The target is a ChrR-like protein with a cupin domain, from the bacterial family Nocardiopsaceae. Its binding site combines a stretch rich in proline and tryptophan near the N-terminus, a helix near the C-terminus and a few neighboring strand and loop residues.

Target sequence: MSPNRAPVINPSAGIPDEIAIPAVPEDPRMWVPQAPNVWFRPLMLNTVTGQWCNLLKVTASGIVSRHRHPGAVFGYVIEGRWHYYEHDWVAEAGHFVYEPPGEIHTLAVPEDCDHMVTFFNISGAMVYVDEDGTQTGYEDVFTKIEMARAHYASVGLDGYVESLIR

The starting design is a 75-residue minibinder that meets this site with four strands and a loop: MESLEEKLKLVLEEIYEKAKENPDEDAFQLTGKIGEYQFQSIYLRDEEKFVAVVYVYKEGGRNAEEVYKIDLDKN

Modelled complex:
């Protein structure tokens, strides 16, 4: 009798399904309008942790308005370039970006840049704020699900966002 | 100063012209600005009709003021 038998692993013990999909879509319907010149393409929406991943596409002069992240943000730039008004650096293709919890920033693509595409992993929320720090808006994984669900229904992709929810 | 309805007509005309210029594409996006409004739209080609979904924003606005789903063949 061998004492070296591998232990039985129970993969069905409530483990959510994995996701493997083409991130940058060929189908333009996959881009969900977020704001003028700003779209997101959801990749994973975790309703247990409140974390979500998406690609963000921002075209020339596009702005993601001033907001605070209560949780950490990780980014990787796939195409183009962008900057935060609040920082001196420019993020460009191939760059990794880390934003600590509590970071307040305003993302912009300048008018002389055609577009950018960046992967973001976002924890917690986006709390939109004015110059005085007063909340003017709020987004989290649940609002992103509702935005995506509504958009996909309007463009003939009913139910697609459900495949990305965890 | 043009009304939102008049500006939307201009957006629709642009979408229609772009669709004619791109007969092989099944879907594409347009963005633009007309007066105090910004829009972004997704154009869908179907076998016998063209459909546009148009998000319209007032300048400085983060949320769409109006969302239209428009059958371009029924003008």
């Amino acid at each position: 009798m061998s004492p070296n038998r591998a232990p039985v692993i129970n993969p069905s013990a409530g483990i959510p399904d994995e996701i493997a999909i083409p991130a940058v879509p060929e189908d333009p319907r996959m881009w969900v309008p977020q704001a003028p010149n700003v779209w997101f393409r959801p990749l994973m929406l975790n309703t247990v942790t409140g974390q979500w991943c998406n690609l963000l596409k921002v075209t020339a002069s596009g702005i993601v308005s001033r907001h605070r992240h209560p949780g950490a943000v990780f980014g990787y730039v796939i195409e183009g370039r962008w900057h935060y008004y609040e920082h001196d650096w420019v993020a460009e293709a191939g760059h990794f970006v880390y934003e600590p919890p509590g970071e307040i920033h305003t993302l912009a693509v300048p008018e002389d840049c055609d577009h950018m595409v960046t992967f973001f992993n976002i924890s917690g929320a986006m709390v939109y704020v004015d110059e005085d720090g007063t909340q003017t808006g709020y987004e989290d994984v649940f609002t992103k699900i509702e935005m995506a669900r509504a958009h996909y229904a309007s463009v003939g992709l009913d139910g697609y966002v459900e495949s990305l929810i965890r | 100063m043009e009304s939102l309805e008049e500006k939307l007509k201009l957006v629709l005309e642009e979408i229609y012209e772009k669709a004619k210029e791109n007969p092989d594409e099944d879907a594409f996006q347009l963005t633009g600005k007309i007066g105090e409004y910004q829009f972004q739209s997704i154009y869908l080609r179907d076998e016998e009709k063209f459909v546009a979904v148009v998000y319209v924003y007032k300048e400085g606005g983060r949320n769409a003021e109006e969302v239209y789903k428009i059958d371009l063949d029924k003008n």

Every structure and binding effect described here is computed, not measured. Each mutant is built from the working design, the best so far, and compared with it. Changes are always in the binder, and the residues they contact belong to the target.

The first mutant is R62->F, in the binder's loop. The arginine lies against target Y128 and hydrogen-bonds to the backbone of T136. The calculation disfavors the change. No reliable pose emerges, so the new contacts are unknown, though a phenylalanine side chain cannot supply that hydrogen bond.

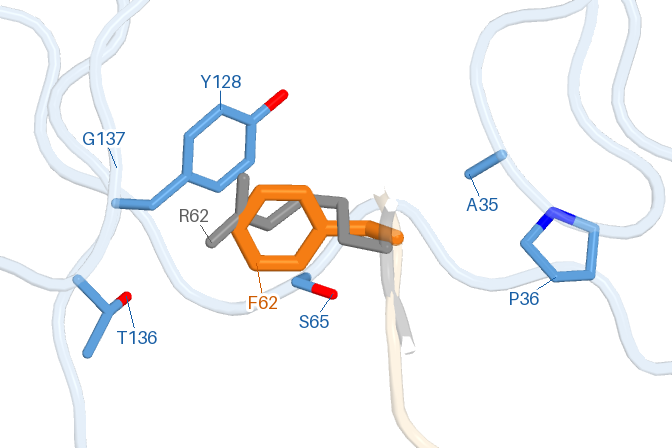
R62->F near target Y128 and T136, with the old side chain in gray, the new one in orange and target residues in blue. In every panel, a dashed line is a polar contact in that particular model; the text goes by what most predictions agree on, which may be fewer bonds.

Next come A27->L, Q29->Y and K69->H. A27 rests on target P28, Q29 lies against W31 and W39 while hydrogen-bonding to K57, and K69 bonds to the backbone of S154. This mutant is disfavored and cannot be placed with confidence. Larger side chains may crowd the first strand, but no single change can be blamed.

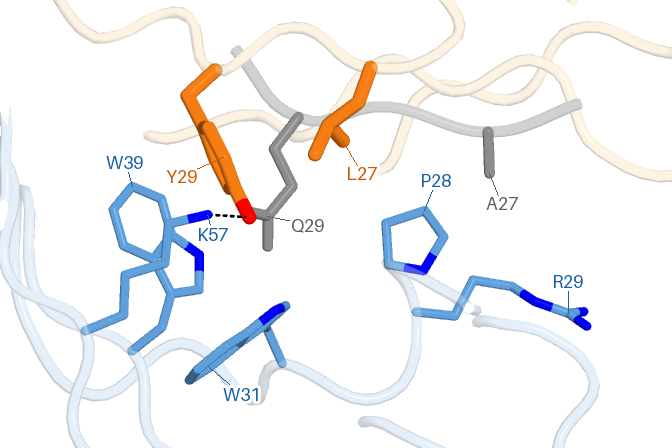
Q29->Y and A27->L beside target P28, W31, W39 and K57.

Another mutant combines Q29->L, Q40->N and I42->T. Q29 sits on the target's two tryptophans, and I42 only grazes the site. Q40 touches P33, P36 and W39 and hydrogen-bonds to the backbone of A35, N37 and V38. The calculation strongly favors the trio, which becomes the working design. L29 gives up the K57 bond and covers P28, W31 and W39, N40 keeps the glutamine's contacts, and T42 settles against R29 and V155. Leucine plausibly suits the nonpolar rings, and the shorter amide may allow a closer fit, but the credit is shared.

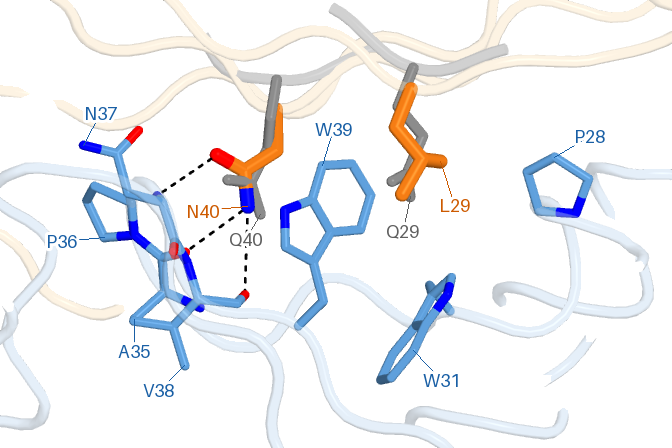
Q40->N and Q29->L with target P28, W31 and the stretch from A35 to W39.

N40->Q restores the longer amide at those backbone bonds, while Y55->S removes a ring that rests on target P33 and hydrogen-bonds to H151. The pair is strongly disfavored. Q40 keeps the backbone bonds but loses P33, which S55 hardly reaches, and the H151 bond is gone. Uncovering the proline is a likely part of the cost.

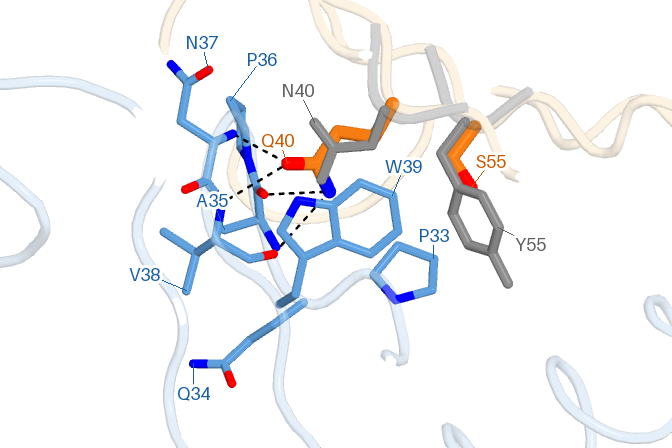
N40->Q and Y55->S along target residues P33 to W39.

F28->G removes a first-strand side chain that only brushes target P28. This change is favored and joins the working design. Glycine has just as little contact with P28, so the contacts do not explain the gain. It may lie in the shape or flexibility of the strand.

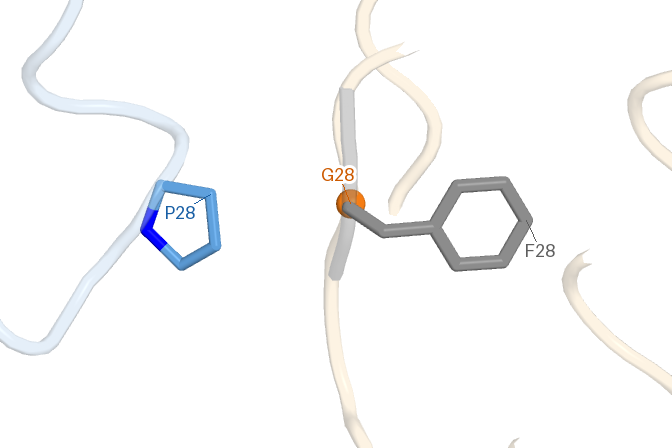
F28->G next to target P28.

Y55->H puts a smaller ring where tyrosine touches target P33 and H151 and hydrogen-bonds to the latter. The calculation is indifferent, and tyrosine stays. H55 keeps only P33, while binder T42 picks up H151 and binder N40 slips off P33. This suggests that a ring on the proline matters more than the hydrogen bond.

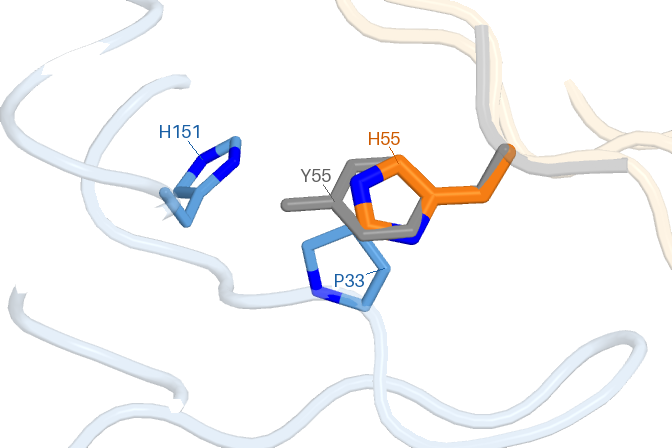
Y55->H with target P33 and H151.

Q38->T and E47->G arrive together. Q38 leans on target P36, and E47 sits in a loop with no lasting target contact. The calculation favors the pair, and both are carried forward. T38 still touches P36, G47 stays free of the target, and binder T31 loses its contact with N37. Threonine's liking for strands or glycine's freedom in a loop could help, but the interface shows no clear cause.

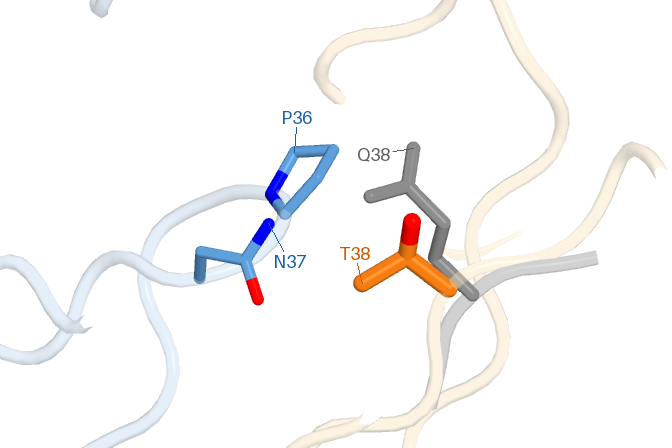
Q38->T beside target P36 and N37.

The next mutant carries T42->S, V53->Q and G61->W. T42 contacts target R29 and V155, V53 contacts S154 and V155, and G61 skims P36. It is heavily disfavored. Q53 stays on V155 and gains hydrogen bonds to H151 and S154, but S42 loses its packing, binder L44 leaves V155, and W61 adds almost no contact. The new bonds apparently cannot make up for looser nonpolar packing.

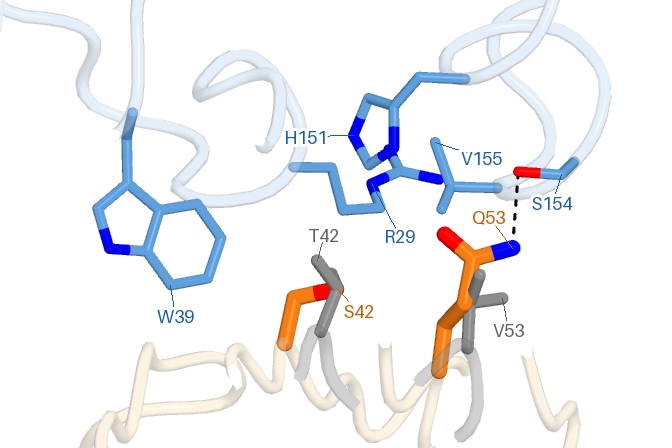
V53->Q and T42->S among target R29, H151, S154 and V155.

N40->Q is now paired with S41->T and R62->K. N40 holds the target backbone and touches P33 and W39, while S41 grazes W39. In the working design, R62 lies on Y128, hydrogen-bonds to it and forms a salt bridge with E139. The calculation disfavors these conservative changes. Q40 again loses P33, K62 loses the Y128 hydrogen bond, and T41 remains peripheral. Binder T31 also lets go of W39 and T59, so several small losses may add up.

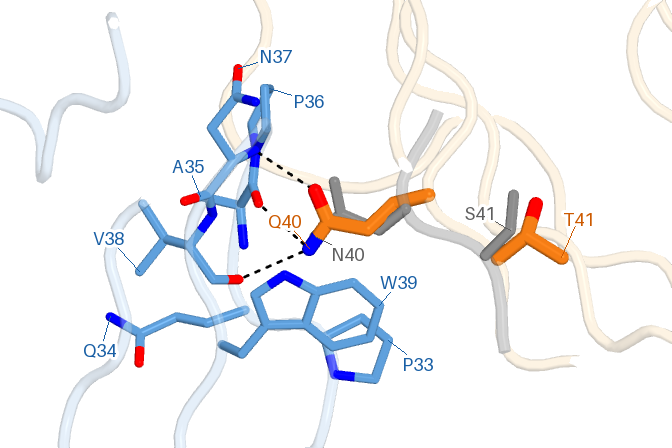
N40->Q and S41->T facing target residues P33 to W39.

L44->Y replaces a second-strand leucine that sits against target R29 and V155. The result is a tie, so leucine remains. Y44 keeps both contacts and adds a hydrogen bond to the backbone of S154, while binder Y55 loses its bond to H151. Gain and loss may simply cancel.

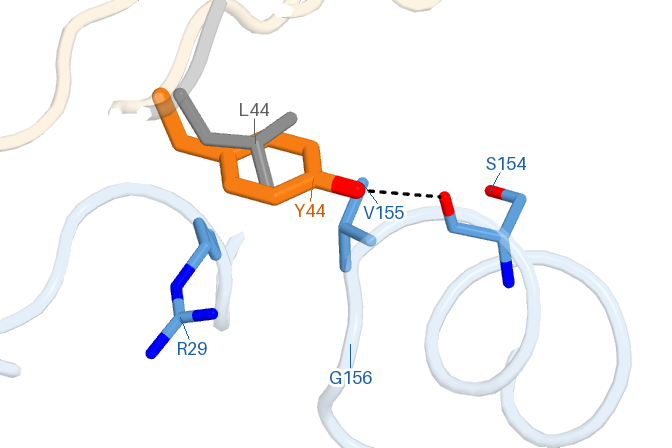
L44->Y near target R29, S154 and V155.

G28->H, L44->Q and Y57->L span three strands. G28 is at the edge of target P28, L44 touches R29 and V155, and Y57 lies across Q34, A35 and P36. The calculation strongly disfavors the combination and gives no trustworthy pose. A polar residue at 44 and the missing ring at 57 could both weaken packing, and histidine at 28 may contribute.

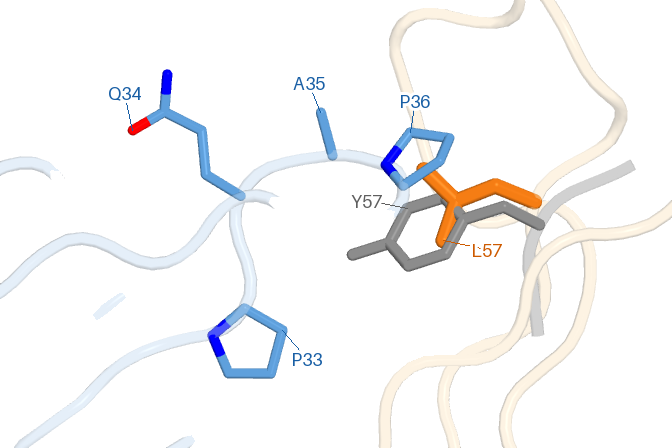
Y57->L, overlaid on the working design's pose, with target P33 to P36.

Then come A27->Y, Y55->M and R62->F. A27 nestles against target P28 and R29, Y55 engages P33 and H151, and R62 holds Y128 and E139. This mutant is strongly disfavored, and its placement is uncertain. Phenylalanine cannot form the salt bridge, methionine has no ring, and tyrosine may be too large for the alanine's spot. Any of these could matter.

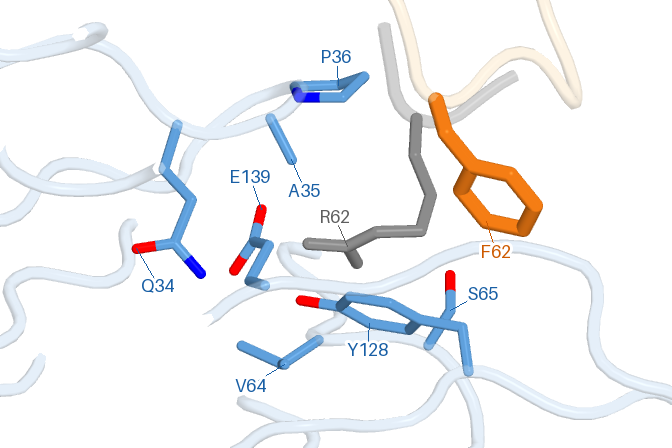
R62->F with target S65, Y128 and E139.

G28->S and V53->T introduce hydroxyls where glycine skirts target P28 and valine rests on S154 and V155. The pair is disfavored by a wide margin. S28 makes little contact, while T53 hydrogen-bonds to S154 but leaves V155. Among other shifts, binder R62 loses its E139 salt bridge, and binder T31 and K69 lose their bonds to T59 and S154. As with glutamine, a polar group at 53 may pull the interface out of position, although neither was tested alone.

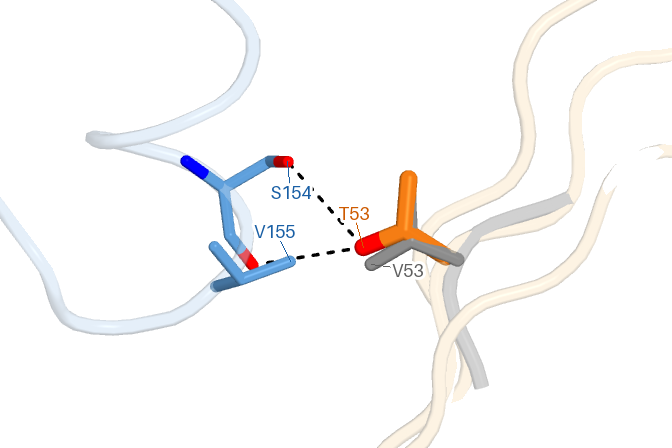
V53->T against target S154 and V155.

In the mutant with G28->H, L44->M and R62->S, the outgoing glycine borders target P28, the leucine covers R29 and V155, and the arginine reaches Y128 and E139. The calculation strongly disfavors it. H28 and M44 roughly reproduce the old contacts, but S62 loses both partners and only brushes Q34 and A35. The lost arginine is the likeliest cause, though giving up glycine may also cost something.

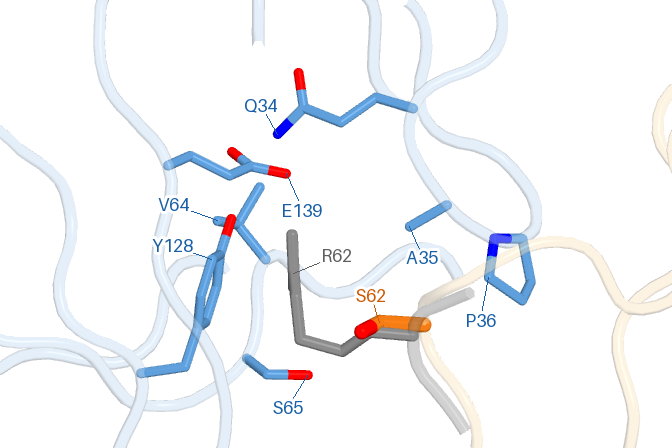
R62->S near target Q34, A35, Y128 and E139.

G28->K, L29->F and R62->A alter the glycine near target P28, the leucine on P28, W31 and W39, and the arginine at Y128 and E139. The set is heavily disfavored, with no dependable pose to inspect. Alanine cannot replace the arginine's polar bonds, and phenylalanine may fit poorly against the tryptophans.

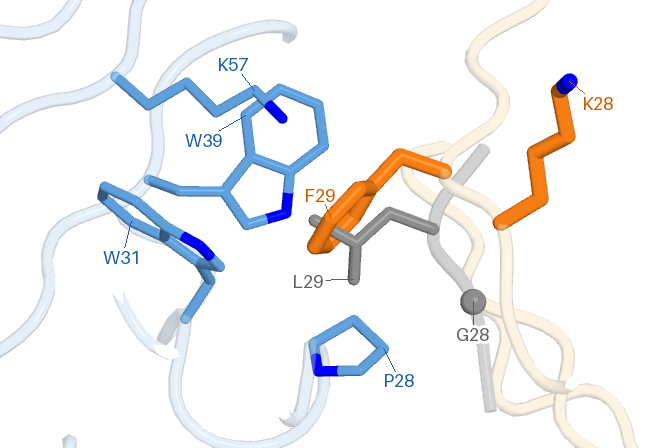
L29->F and G28->K beside target P28, W31 and W39.

L44->Y returns alongside G61->K. The leucine contacts target R29 and V155, and the loop glycine scarcely meets P36. The calculation has no real preference, and the working design stands. Y44 keeps the leucine's partners, this time without the S154 bond, and K61 stays marginal. Position 44 seems to have room for a ring without benefiting from it.

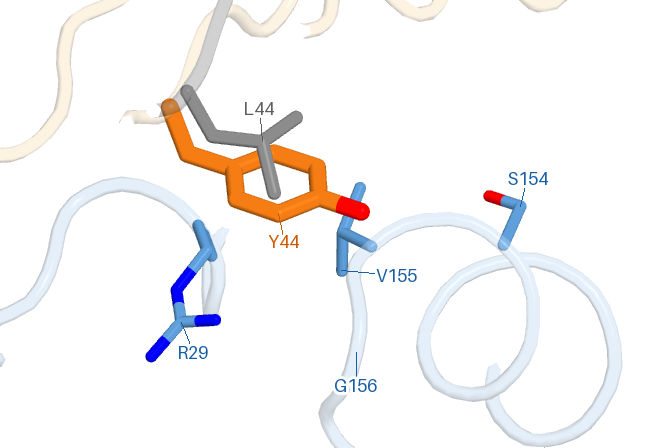
L44->Y with target R29 and residues S154 to G156.

G28->D, L30->F and R62->Q change two residues that graze target P28 and W39, respectively, and the arginine that engages Y128 and E139. The mutant is disfavored. D28 and F30 remain on the fringe, Q62 switches to S65, and binder T31 trades W39 and T59 for N37. A neutral hydrogen bond to S65 is probably a poor substitute for the arginine's contacts.

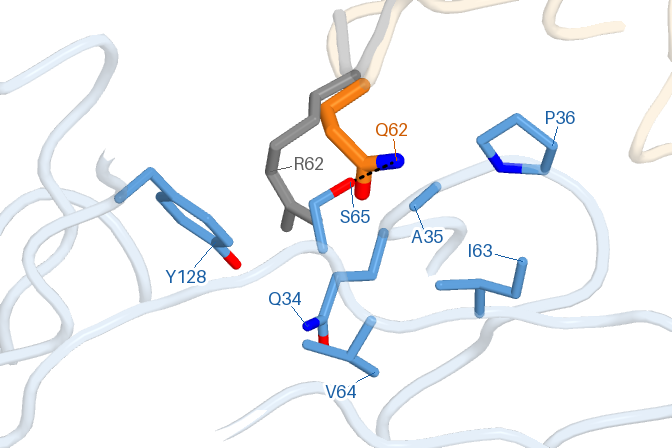
R62->Q near target S65 and Y128.

N40->D, T42->S and Y55->W act on the middle strands. N40 bonds to the target backbone at A35, N37 and V38, T42 touches R29 and V155, and Y55 meets P33 and H151. The calculation strongly disfavors them. D40 retains only the N37 bond, S42 loses its packing, and W55 touches both partners without a hydrogen bond. Binder A27, L44 and V53 also shed contacts. Aspartate lacks the amide NH2 that can donate to backbone carbonyls, which may explain part of the loss.

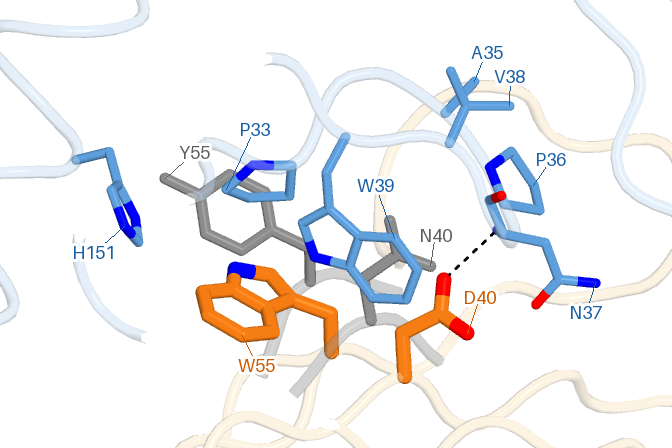
N40->D and Y55->W with target P33, A35, N37, V38 and H151.

The best design overall carries F28->G, Q29->L, Q38->T, Q40->N, I42->T and E47->G. It is strongly favored over the start, and its interface is predicted with confidence.

Final sequence: MESLEEKLKLVLEEIYEKAKENPDEDAGLLTGKIGEYTFNSTYLRDGEKFVAVVYVYKEGGRNAEEVYKIDLDKN

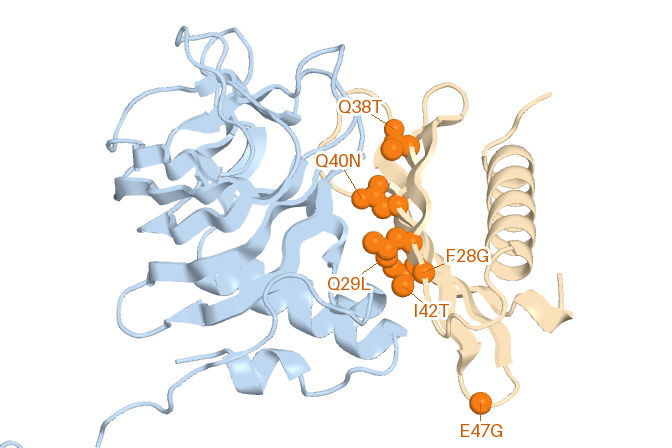
The final complex, with the target in pale blue, the binder in pale orange and side chains that differ from the start as orange spheres.

For this target, the predictions favor a sheet of closely fitting side chains around a short amide. Binder N40 hydrogen-bonds to the target backbone at A35, N37 and V38, while L29 covers P28, W31 and W39. Binder T42, L44 and V53 supply nonpolar surface around target V155, and rings at 55 and 57 lie along P33 to P36. Histidine at 55 and tyrosine at 44 are tolerated without gain. In the loop, the preference is for arginine at 62, which is long and positively charged and reaches both target Y128 and E139. Every mutant that replaces it is disfavored, as is every mutant that replaces glycine at 28.

The predictions argue against glutamine or aspartate at binder position 40, serine at 42 or 55, polar residues at 53, bulk at 27 and aromatic rings at 29. These warnings come from combined changes, so each is tentative. Across the mutants, keeping the existing packing tends to serve predicted binding better than adding a hydrogen bond at its expense.